# Redesigning an antibody Fv against a DUF1876 domain-containing protein

The target is a DUF1876 domain-containing protein from Actinomycetes, and the binder is an antibody Fv, a paired heavy and light variable domain. Structures and binding effects here are all model predictions, not experimental findings. Residues are numbered sequentially along each chain as shown, not by an antibody numbering scheme.

Target sequence: MQAKQWTVQIFISEDGDETHARAVLTTRDTSTVTGRGVARKNPVDRSIPEIGDELAVSRALEDLAIRLHDVASDDIVQLAGPVLR

Starting binder: VH: QVQLVQSGGGVVQPRRSLRLSCAASGFTFEDKIMHWVRQAPGKGLEWVAVILYDRGLTYYADSVKGRFTVSRDNSKNTLYLQMNSLRAEDTSVYYCARQKPFSGRSPIYVWALDTWGQGTLVTVSS VL: QPVLTQPPSASGSPGQRVTISCSGSSSNIEDEAINWYQQLPGTAPKLLIYSNNNRRSGVPDRFSGSKSGTSASLAISGLQSEDEAVYYCAAEDGNHPSSWVFGGGTKLTVL

In silico complex, binder last:
Amino acid sequence: MQAKQWTVQIFISEDGDETHARAVLTTRDTSTVTGRGVARKNPVDRSIPEIGDELAVSRALEDLAIRLHDVASDDIVQLAGPVLR
Amino acid sequence: QVQLVQSGGGVVQPRRSLRLSCAASGFTFEDKIMHWVRQAPGKGLEWVAVILYDRGLTYYADSVKGRFTVSRDNSKNTLYLQMNSLRAEDTSVYYCARQKPFSGRSPIYVWALDTWGQGTLVTVSS
Amino acid sequence: QPVLTQPPSASGSPGQRVTISCSGSSSNIEDEAINWYQQLPGTAPKLLIYSNNNRRSGVPDRFSGSKSGTSASLAISGLQSEDEAVYYCAAEDGNHPSSWVFGGGTKLTVL
């Protein structure tokens, strides 16, 4: 059995009252796919200081999954590979 | 060959409804992210809506949220835009477009609207 | 709300080089891939350049794109009369995944 390892790096930044996250998937062949997410601190919802990070990262990972599906489904990728499982 | 053919436009009165259709061929429609983009006469392009692949999540521009609904029928390879409570400012040519990933340099994937339908004119006038 | 700003018009004579700019904030241009679309009169837009500087297959090499910081540019060398069109820059909206922002468009006139 051949195992493969991929990595996801998550970068989080603050921009005013917004938390931005990027989830960068790197495969072993150096291809990258990036998902992005944003969470806004609600002016009336100030009681949970870490909720912005988790929500932004969650949204970035959801976006990454959608984009990875789109890459896997692309007709050019399917046509360009002579060995397509 | 990849093709998007649109239909369903016309002249309607304010507060009425209209449904646009966009028939796809030449690709696996159910796996593609699809968009609507509009252009008012003599104006620039305005993004309207997106529907993600199968069972798709949808997102809308603030200007149409609550009034427009994007949907798809994968068995007919057709994208729809249901436009309710139409206003004069909705007068535009409406384009459907396919989103496609591209491998950039240093194999970084990016996205663009690679294929557009021919456009359908919707005129909202009293 | 992210905004991509383009000059409303540009012009050049046949054979010359014309550059069309696209400006935005750090969050909508510096971090996002910029695409360029050509819209010939009475037709649908067509993708010319994706990811800042990659020509789509079939686009002549006299079209080129670049990005630096918060500014992107489309350059057209060897200008021809059929290049007369409106050119749009576009980027994904960093605040709303899977949504797009278009510049206001630049109407290119060939003199």
């Amino acid at each position: 059995m051949q195992a493969k390892q991929w990595t996801v790096q998550i970068f989080i930044s603050e921009d005013g009252d917004e938390t931005h996250a990027r989830a960068v998937l790197t495969t072993r062949d150096t291809s990258t796919v990036t998902g992005r997410g944003v969470a806004r601190k609600n002016p009336v919802d100030r009681s949970i200081p870490e909720i912005g990070d988790e929500l932004a990262v969650s949204r970035a990972l959801e976006d990454l999954a959608i984009r990875l599906h789109d890459v896997a489904s692309d007709d050019i990728v399917q046509l360009a590979g002579p060995v397509l499982r | 060959q990849v093709q998007l053919v649109q239909s369903g436009g016309g002249v309607v009165q304010p507060r009425r409804s209209l449904r646009l259709s966009c028939a796809a061929s030449g690709f696996t429609f159910e796996d593609k992210i699809m968009h609507w983009v509009r252009q008012a006469p003599g104006k620039g392009l305005e993004w309207v809506a997106v529907i993600l692949y199968d069972r798709g999540l949808t997102y809308y521009a603030d200007s149409v949220k609550g009034r427009f609904t994007v949907s798809r029928d994968n068995s007919k390879n057709t994208l729809y835009l249901q436009m309710n409570s139409l206003r004069a400012e909705d007068t535009s040519v409406y384009y459907c477009a396919r989103q496609k990933p591209f491998s950039g340099r240093s194999p970084i994937y990016v996205w663009a609207l690679d294929t557009w339908g021919q456009g359908t004119l919707v005129t909202v006038s009293s | 709300q992210p905004v991509l700003t383009q000059p409303p018009s540009a012009s050049g004579s046949p054979g010359q080089r014309v550059t069309i700019s696209c400006s935005g904030s750090s969050s909508n241009i510096e971090d996002e891939a910029i695409n360029w679309y050509q819209q010939l009169p009475g037709t649908a837009p067509k993708l010319l350049i994706y990811s800042n500087n990659n020509r789509r297959s079939g686009v002549p090499d006299r079209f080129s794109g670049s990005k630096s910081g918060t500014s992107a540019s489309l350059a057209i060398s060897g200008l021809q009369s059929e290049d007369e069109a409106v050119y749009y820059c576009a980027a994904e909206d960093g605040n709303h995944p899977s949504s797009w922002v278009f510049g206001g468009g630049t109407k290119l006139t060939v003199l």

In its modelled pose, the starting design lies across target helix residues between Asp63 and Val77 and strand residues that include Ser31 to Val33 and Arg36. Heavy-chain CDR-H3 does much of the work. Lys100 forms a salt bridge with target Asp74, Pro101 rests against Asp70, Val71 and Asp74, and Trp111 covers Arg67 and Val71 while hydrogen bonding to Asp70. Pro107 and Tyr109 each share a backbone-to-backbone hydrogen bond with Thr32. In CDR-H1 and CDR-H2, Asp31 and Lys32 meet Ser73, Ile33 meets Asp70, and Leu52 and Tyr53 sit on Ile66. The light chain adds two acids facing arginines, Glu32 to Arg36 and Glu92 to Arg67, and Pro97 lies against Asp63.

Each round below changes one or more residues in the best design so far.

1. The first round makes three heavy-chain changes: aspartate 31 to glycine in CDR-H1, and arginine 98 to serine and lysine 100 to glutamine in CDR-H3. Together they are predicted to diminish binding, so the starting design stands. Before the changes, Asp31 touches target Ser73 and Lys100 pairs with Asp74, while Arg98 has no steady partner. The model gives no reliable placement for the variant. Loss of lysine's positive charge opposite Asp74 may contribute, but the three changes cannot be separated.

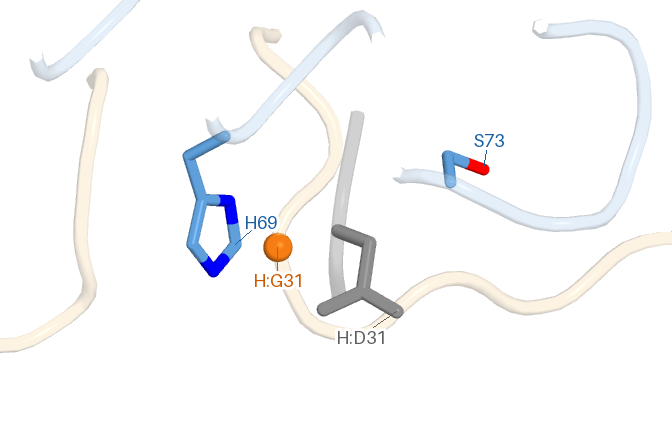
Heavy-chain aspartate 31 to glycine, with the old side chain in gray, the new residue in orange, and target His69 and Ser73 in blue. Here and below, any dashes link polar atoms that lie close in one sampled model; the description keeps to bonds found in a majority of the models.

2. Heavy-chain proline 101 to glycine, in CDR-H3, is paired with light-chain proline 97 to leucine, in CDR-L3. This variant ranks far worse in the model, and neither change is kept. Pro101 had been resting against target Asp70, Val71 and Asp74, and Pro97 against Asp63. No trustworthy pose emerges for the pair. Glycine has no side chain to fill proline's place, which may matter here, though the leucine could share the blame.

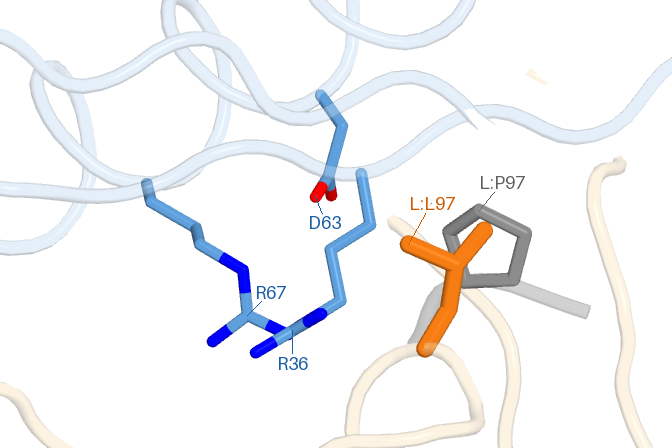
Light-chain proline 97 to leucine, near target Arg36, Asp63 and Arg67.

3. A single change comes next, light-chain asparagine 28 to lysine in CDR-L1. Predicted binding is about the same, and the best design so far is unchanged. Asn28 has no steady contact with the target. Lys28 finds a salt bridge with target Asp15, a sensible match of opposite charges, but the backbone hydrogen bond from light-chain Asp31 to Arg36 disappears. One polar contact gained and another lost may roughly cancel.

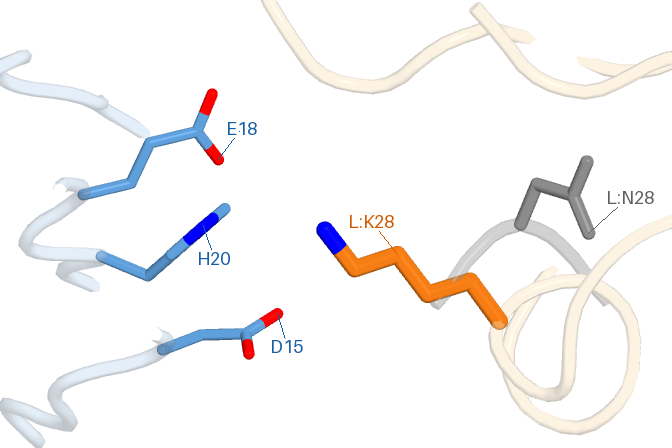
Light-chain asparagine 28 to lysine, near target Asp15, Glu18 and His20.

4. Two CDR-L3 positions in the light chain become serine: glycine 94 and proline 97. The model sees no real difference in binding, so neither serine is carried forward. Residue 94 only grazes the target, at Val38 before and at Arg36 and Val38 after. At position 97, proline's contact with Asp63 gives way to a serine hydrogen bond to the same residue. A small polar side chain probably serves about as well as proline beside this acid.

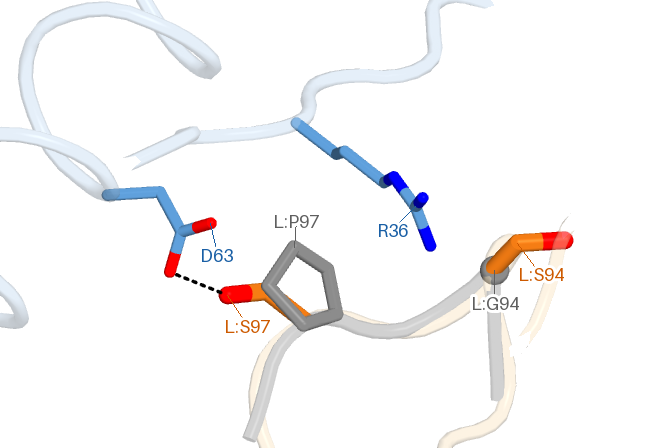
Light-chain proline 97 to serine and glycine 94 to serine, near target Arg36 and Asp63.

5. Heavy-chain serine 103 to leucine, in CDR-H3, is tested alone. It is predicted to boost binding and is carried forward. Ser103 has no steady target contact, and Leu103 makes only a light one with target Ser31. So slight a touch hardly accounts for the gain, and the contacts offer no fuller explanation.

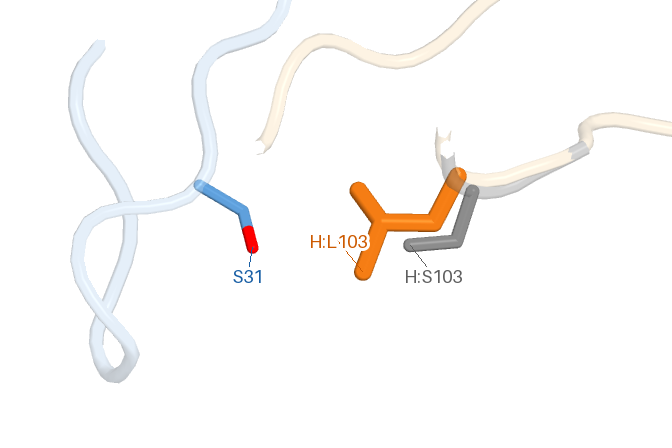
Heavy-chain serine 103 to leucine, near target Ser31.

6. Heavy-chain proline 107 to threonine, in CDR-H3, is combined with light-chain glutamate 32 to glutamine, in CDR-L1. The result ranks level with the best design so far, which is retained. Pro107 lies against target Thr30 and Ser31. Thr107 instead hydrogen bonds to the backbone of Thr30, and the backbone-to-backbone bond with Thr32 survives. On the light chain, the salt bridge from Glu32 to Arg36 shrinks to a faint contact from the uncharged glutamine. The new hydrogen bond may offset that lost charge pair.

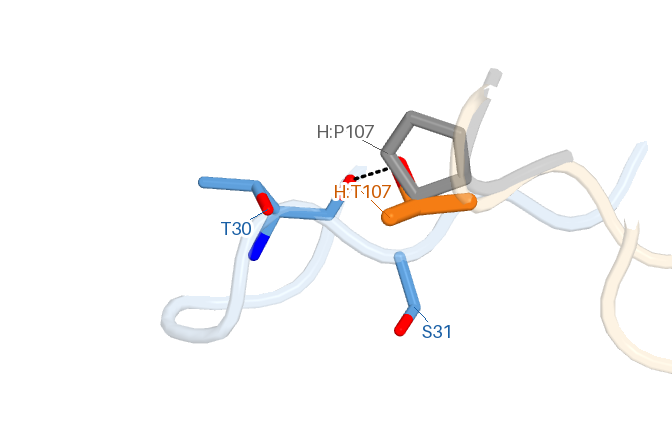
Heavy-chain proline 107 to threonine, near target Thr30 and Ser31.

7. Two heavy-chain CDR-H3 residues become basic, proline 107 to lysine and tyrosine 109 to arginine. Predicted binding again holds steady, and the changes are set aside. Lys107 stays against target Ser31 and adds a hydrogen bond to the backbone of Asp29. Arg109 still covers Val33 and Val71, and both residues keep their backbone bonds with Thr32. Light-chain Pro97 also comes to rest on Arg36. Arginine's long carbon chain can probably stand in for much of the tyrosine's surface beside the valines.

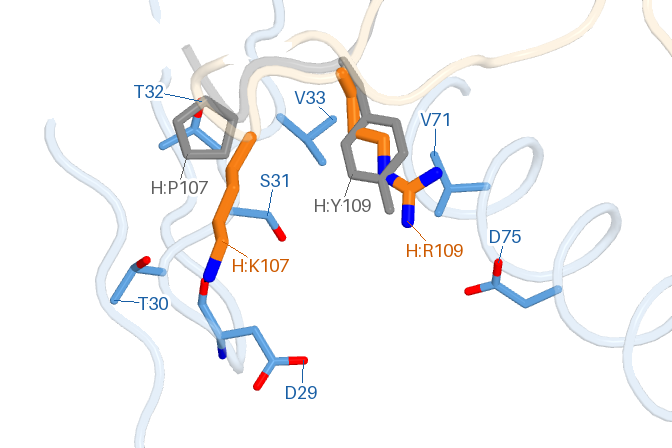
Heavy-chain tyrosine 109 to arginine and proline 107 to lysine, near target residues Asp29 to Val33, Val71 and Asp75.

8. Heavy-chain proline 107 to methionine and isoleucine 108 to glutamate, neighbors in CDR-H3, are made together. The pair ranks better in the model and becomes part of the best design so far. Met107 keeps its place against target Ser31 and its backbone bond with Thr32, but gives up the contact with Thr30. Residue 108 touches Thr32 only lightly, before and after. These contacts do not explain the improvement, nor do they show which change brings it.

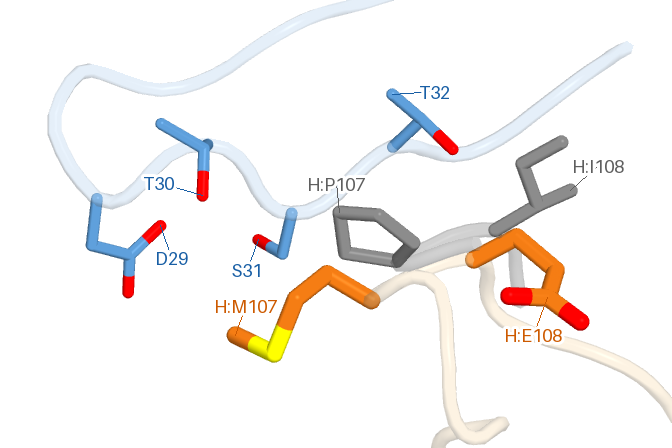
Heavy-chain proline 107 to methionine and isoleucine 108 to glutamate, near target Asp29, Thr30, Ser31 and Thr32.

9. The light chain takes two aromatic residues in CDR-L3, with glycine 94 changed to phenylalanine and serine 98 to tyrosine. Binding is predicted to improve, and both are carried forward. Gly94 has no steady contact, whereas Phe94 lies against target Arg36. Ser98 merely brushes Arg67, whereas Tyr98 hydrogen bonds to Asp63 and covers Asp63 and Ile66. Heavy-chain Trp111 also gains contact with Val71. The larger aromatic surfaces plausibly help, though their separate shares are unknown.

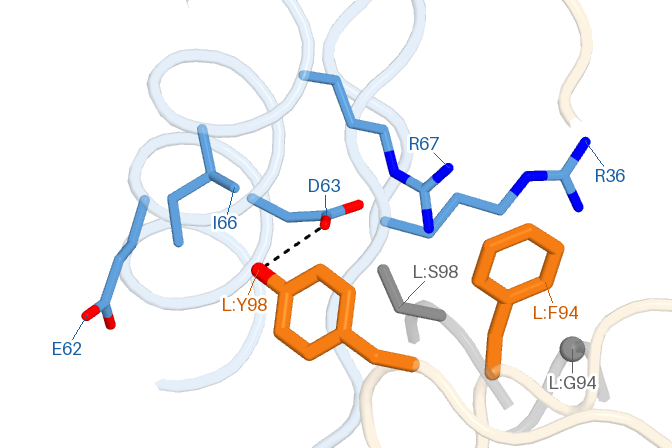
Light-chain serine 98 to tyrosine and glycine 94 to phenylalanine, near target Arg36, Glu62, Asp63, Ile66 and Arg67.

10. Heavy-chain tryptophan 111 to arginine, in CDR-H3, is joined by light-chain asparagine 95 to glycine, in CDR-L3. The model ranks this pair far worse, and the best design so far stays in place. Trp111 spans target Arg67 and Val71 and hydrogen bonds to Asp70; Asn95 has only light contacts with Glu18, His20 and Val38. The variant has no dependable pose. Arginine would bring a second positive charge near Arg67, a likely source of repulsion.

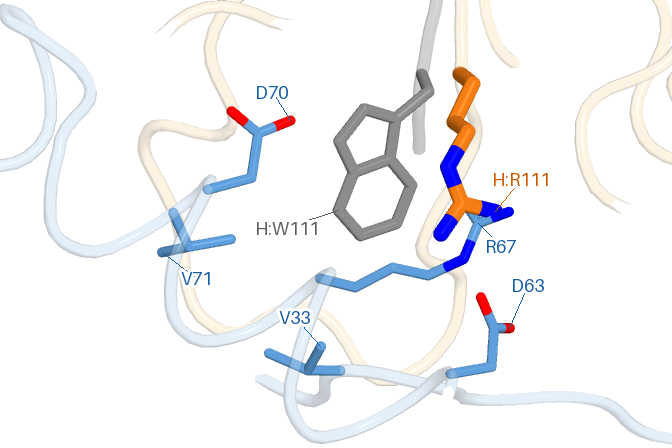
Heavy-chain tryptophan 111 to arginine, laid onto the earlier design's pose, near target Val33, Asp63, Arg67, Asp70 and Val71.

11. The same heavy-chain change, tryptophan 111 to arginine, now appears with light-chain phenylalanine 94 to proline in CDR-L3. Predicted binding drops sharply, and neither change is kept. Trp111 gives up the contacts described in round 10, and Phe94 its place against target Arg36; once more the model settles on no convincing arrangement. The arginine is common to both rounds, which makes it the leading suspect, but it is never tested alone.

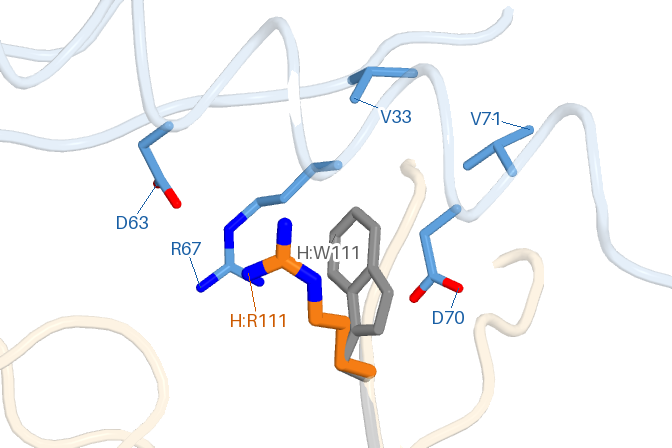
Heavy-chain tryptophan 111 to arginine, laid onto the earlier design's pose beside target Val33, Asp63, Arg67, Asp70 and Val71.

12. In heavy-chain CDR-H3, proline 101 becomes serine and leucine 103 becomes arginine. This combination is predicted to diminish binding and goes no further. Ser101 still touches target Val71 and hydrogen bonds to Asp74 through both backbone and side chain. Arg103 pairs with Asp29, and heavy-chain Lys32 gains salt bridges with Asp70 and Asp74. Trp111, however, trades Val71 for Val33. Added polar contacts evidently do not guarantee a better rank; lost nonpolar contact may outweigh them.

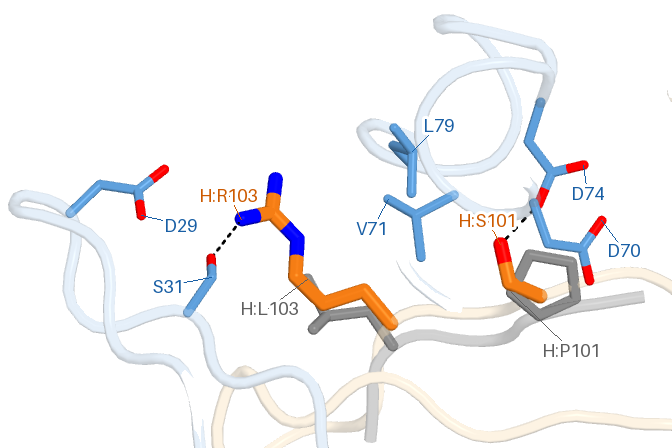
Heavy-chain proline 101 to serine and leucine 103 to arginine, near target Asp29, Ser31, Asp70, Val71, Asp74 and Leu79.

13. Heavy-chain aspartate 31 to threonine, in CDR-H1, accompanies proline 101 to arginine, in CDR-H3. The outcome is a far worse predicted rank, leaving the best design so far as it was. Thr31 moves from target Ser73 to Val77. Arg101 keeps Val71 and forms a salt bridge with Asp75, while Lys32 pairs with Asp74. But the whole pose shifts, Lys100 loses Asp74, and Met107 leaves Ser31. The bulky, charged arginine may fit poorly where proline sat.

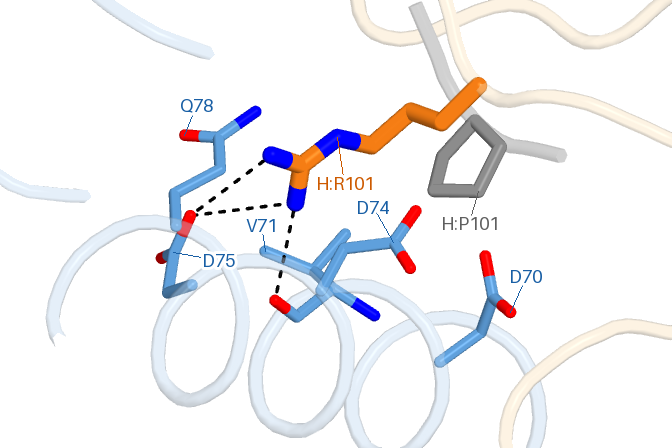
Heavy-chain proline 101 to arginine, near target Asp70, Val71, Asp74, Asp75 and Gln78.

14. Three heavy-chain changes arrive together: aspartate 31 to glutamate in CDR-H1, tyrosine 53 to histidine in CDR-H2, and glutamine 99 to phenylalanine in CDR-H3. The trio is predicted to boost binding, and all three are carried forward. Glu31 stays against target Ser73 and hydrogen bonds to it and to His69. His53 gives up Tyr53's contacts with Ile66 and its hydrogen bond to His69, but rests on His69 and Asp70. Phe99 makes only light contact with Arg67 and Asp70. Lys32 gains a salt bridge with Asp74, while Lys100 keeps its own with less contact. Glutamate's longer acidic side chain may help, but no single change can be credited.

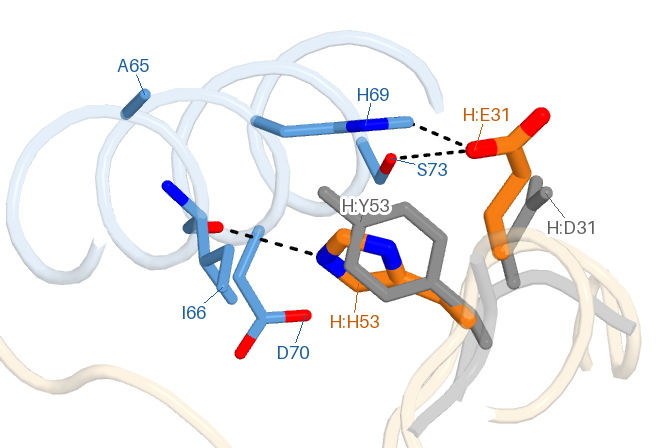
Heavy-chain tyrosine 53 to histidine and aspartate 31 to glutamate, near target Ala65, Ile66, His69, Asp70 and Ser73.

15. Leucine replaces two heavy-chain CDR-H3 residues, phenylalanine 99 and proline 101. The double change ranks worse in the model and is dropped. Leu99 has no steady contact, and Leu101 keeps target Asp70 and Val71 but not Asp74. New contacts do form: His53 hydrogen bonds to Asp70, Asp54 reaches Ile66 and Tyr109 reaches Ser31. Against these, Lys100 loses its salt bridge with Asp74, Trp111 loses Val71, and light-chain Tyr98 loses its hydrogen bond to Asp63. Greasy bulk at 101 apparently does not replace proline.

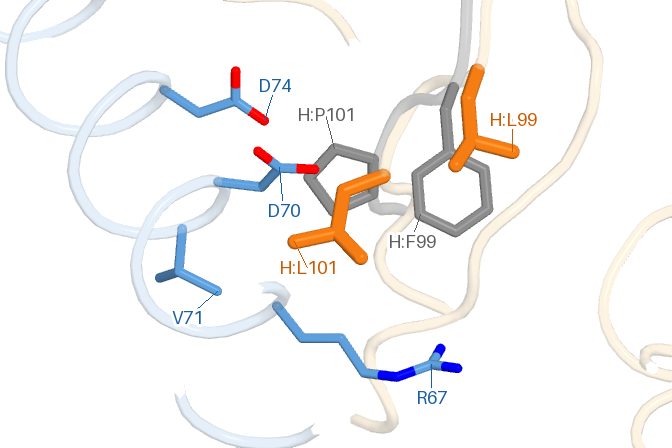
Heavy-chain proline 101 to leucine and phenylalanine 99 to leucine, near target Arg67, Asp70, Val71 and Asp74.

16. Heavy-chain lysine 32 to valine, in CDR-H1, is paired with light-chain glutamate 92 to glycine, in CDR-L3. Binding is predicted to weaken, and the best design so far remains. Lys32 had been bridging to target Asp74 and Glu92 to Arg67. Neither replacement has a steady contact. Losing two pairs of opposite charges is a likely reason, although the round cannot weigh one against the other.

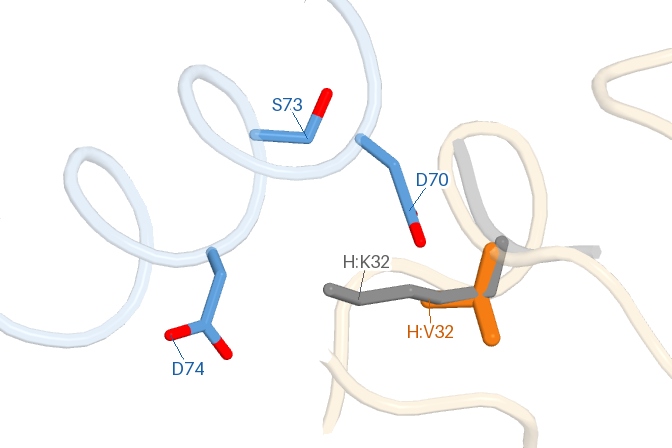
Heavy-chain lysine 32 to valine, near target Asp70, Ser73 and Asp74.

17. Heavy-chain tyrosine 109 to phenylalanine, in CDR-H3, is made with two light-chain CDR-L3 changes, asparagine 95 to leucine and tyrosine 98 to histidine. The trio ranks about the same, so none of it is adopted. Phe109 keeps its backbone bond with target Thr32 and covers Ser31, Val33, Val71 and Val77. Leu95 settles on Val38, and Phe94 also reaches Arg67. His98, though, only skims Asp63 and Ile66, and Glu31 loses its hydrogen bond to Ser73. Gains in nonpolar contact may balance the weaker polar ones.

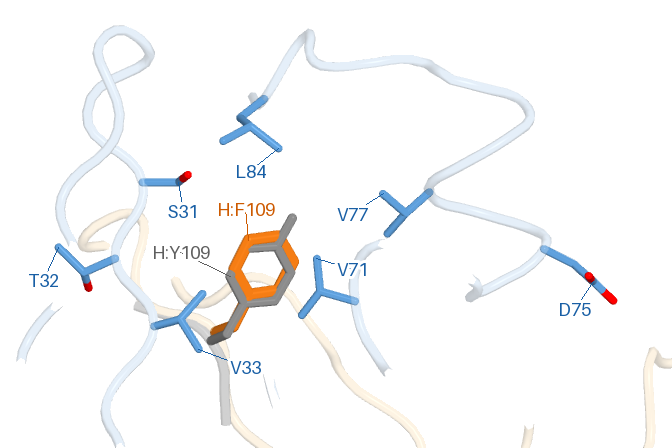
Heavy-chain tyrosine 109 to phenylalanine, near target Ser31, Thr32, Val33, Val71, Asp75, Val77 and Leu84.

The overall best is the design from round 14, predicted to rank far better than the start. It carries heavy-chain Glu31, His53, Phe99, Leu103, Met107 and Glu108, with light-chain Phe94 and Tyr98.

Final binder: VH: QVQLVQSGGGVVQPRRSLRLSCAASGFTFEEKIMHWVRQAPGKGLEWVAVILHDRGLTYYADSVKGRFTVSRDNSKNTLYLQMNSLRAEDTSVYYCARFKPFLGRSMEYVWALDTWGQGTLVTVSS VL: QPVLTQPPSASGSPGQRVTISCSGSSSNIEDEAINWYQQLPGTAPKLLIYSNNNRRSGVPDRFSGSKSGTSASLAISGLQSEDEAVYYCAAEDFNHPYSWVFGGGTKLTVL

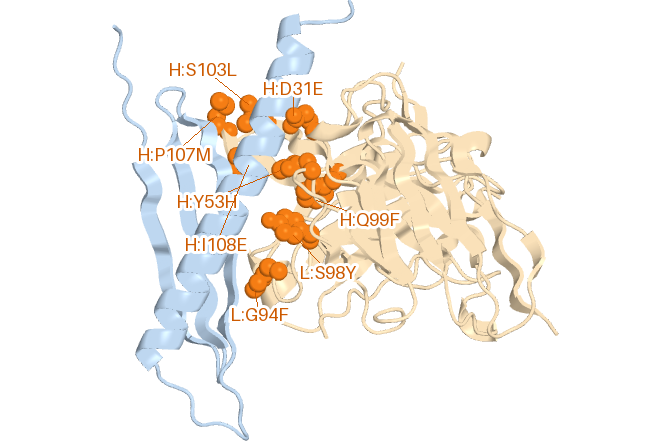
The whole final complex, with the target in pale blue, the binder in pale orange, and side chains that differ from the start shown as orange spheres.

What this target wants, as far as the predictions show, is a binder that matches its charges and covers the nonpolar surface between them. At heavy-chain 111, they favor keeping tryptophan against Arg67, Val71 and Asp70; both rounds with arginine there fall far behind, though each includes a second change. At heavy-chain 101, they favor proline: glycine, serine, arginine and leucine all appear in lower-ranked designs, again always with company.

Around Asp70 and Asp74, positive side chains at heavy-chain 32 and 100 suit the acids, and rounds that remove either charge rank worse. Light-chain Glu92 likewise suits Arg67, but the salt bridge from Glu32 to Arg36 looks less essential. Glutamate at heavy-chain 31 and aromatic residues at light-chain 94 and 98 belong to improved designs, although histidine at 98 also appears in a design that holds level.

Heavy-chain 107 and 109 tolerate varied side chains while their backbone bonds with Thr32 persist. Leucine at heavy-chain 103 is the one gain isolated to a single change, even though its contacts do not explain it. The predictions advise against disturbing Trp111 or Pro101, and against counting a new salt bridge as a gain when it costs established contacts elsewhere.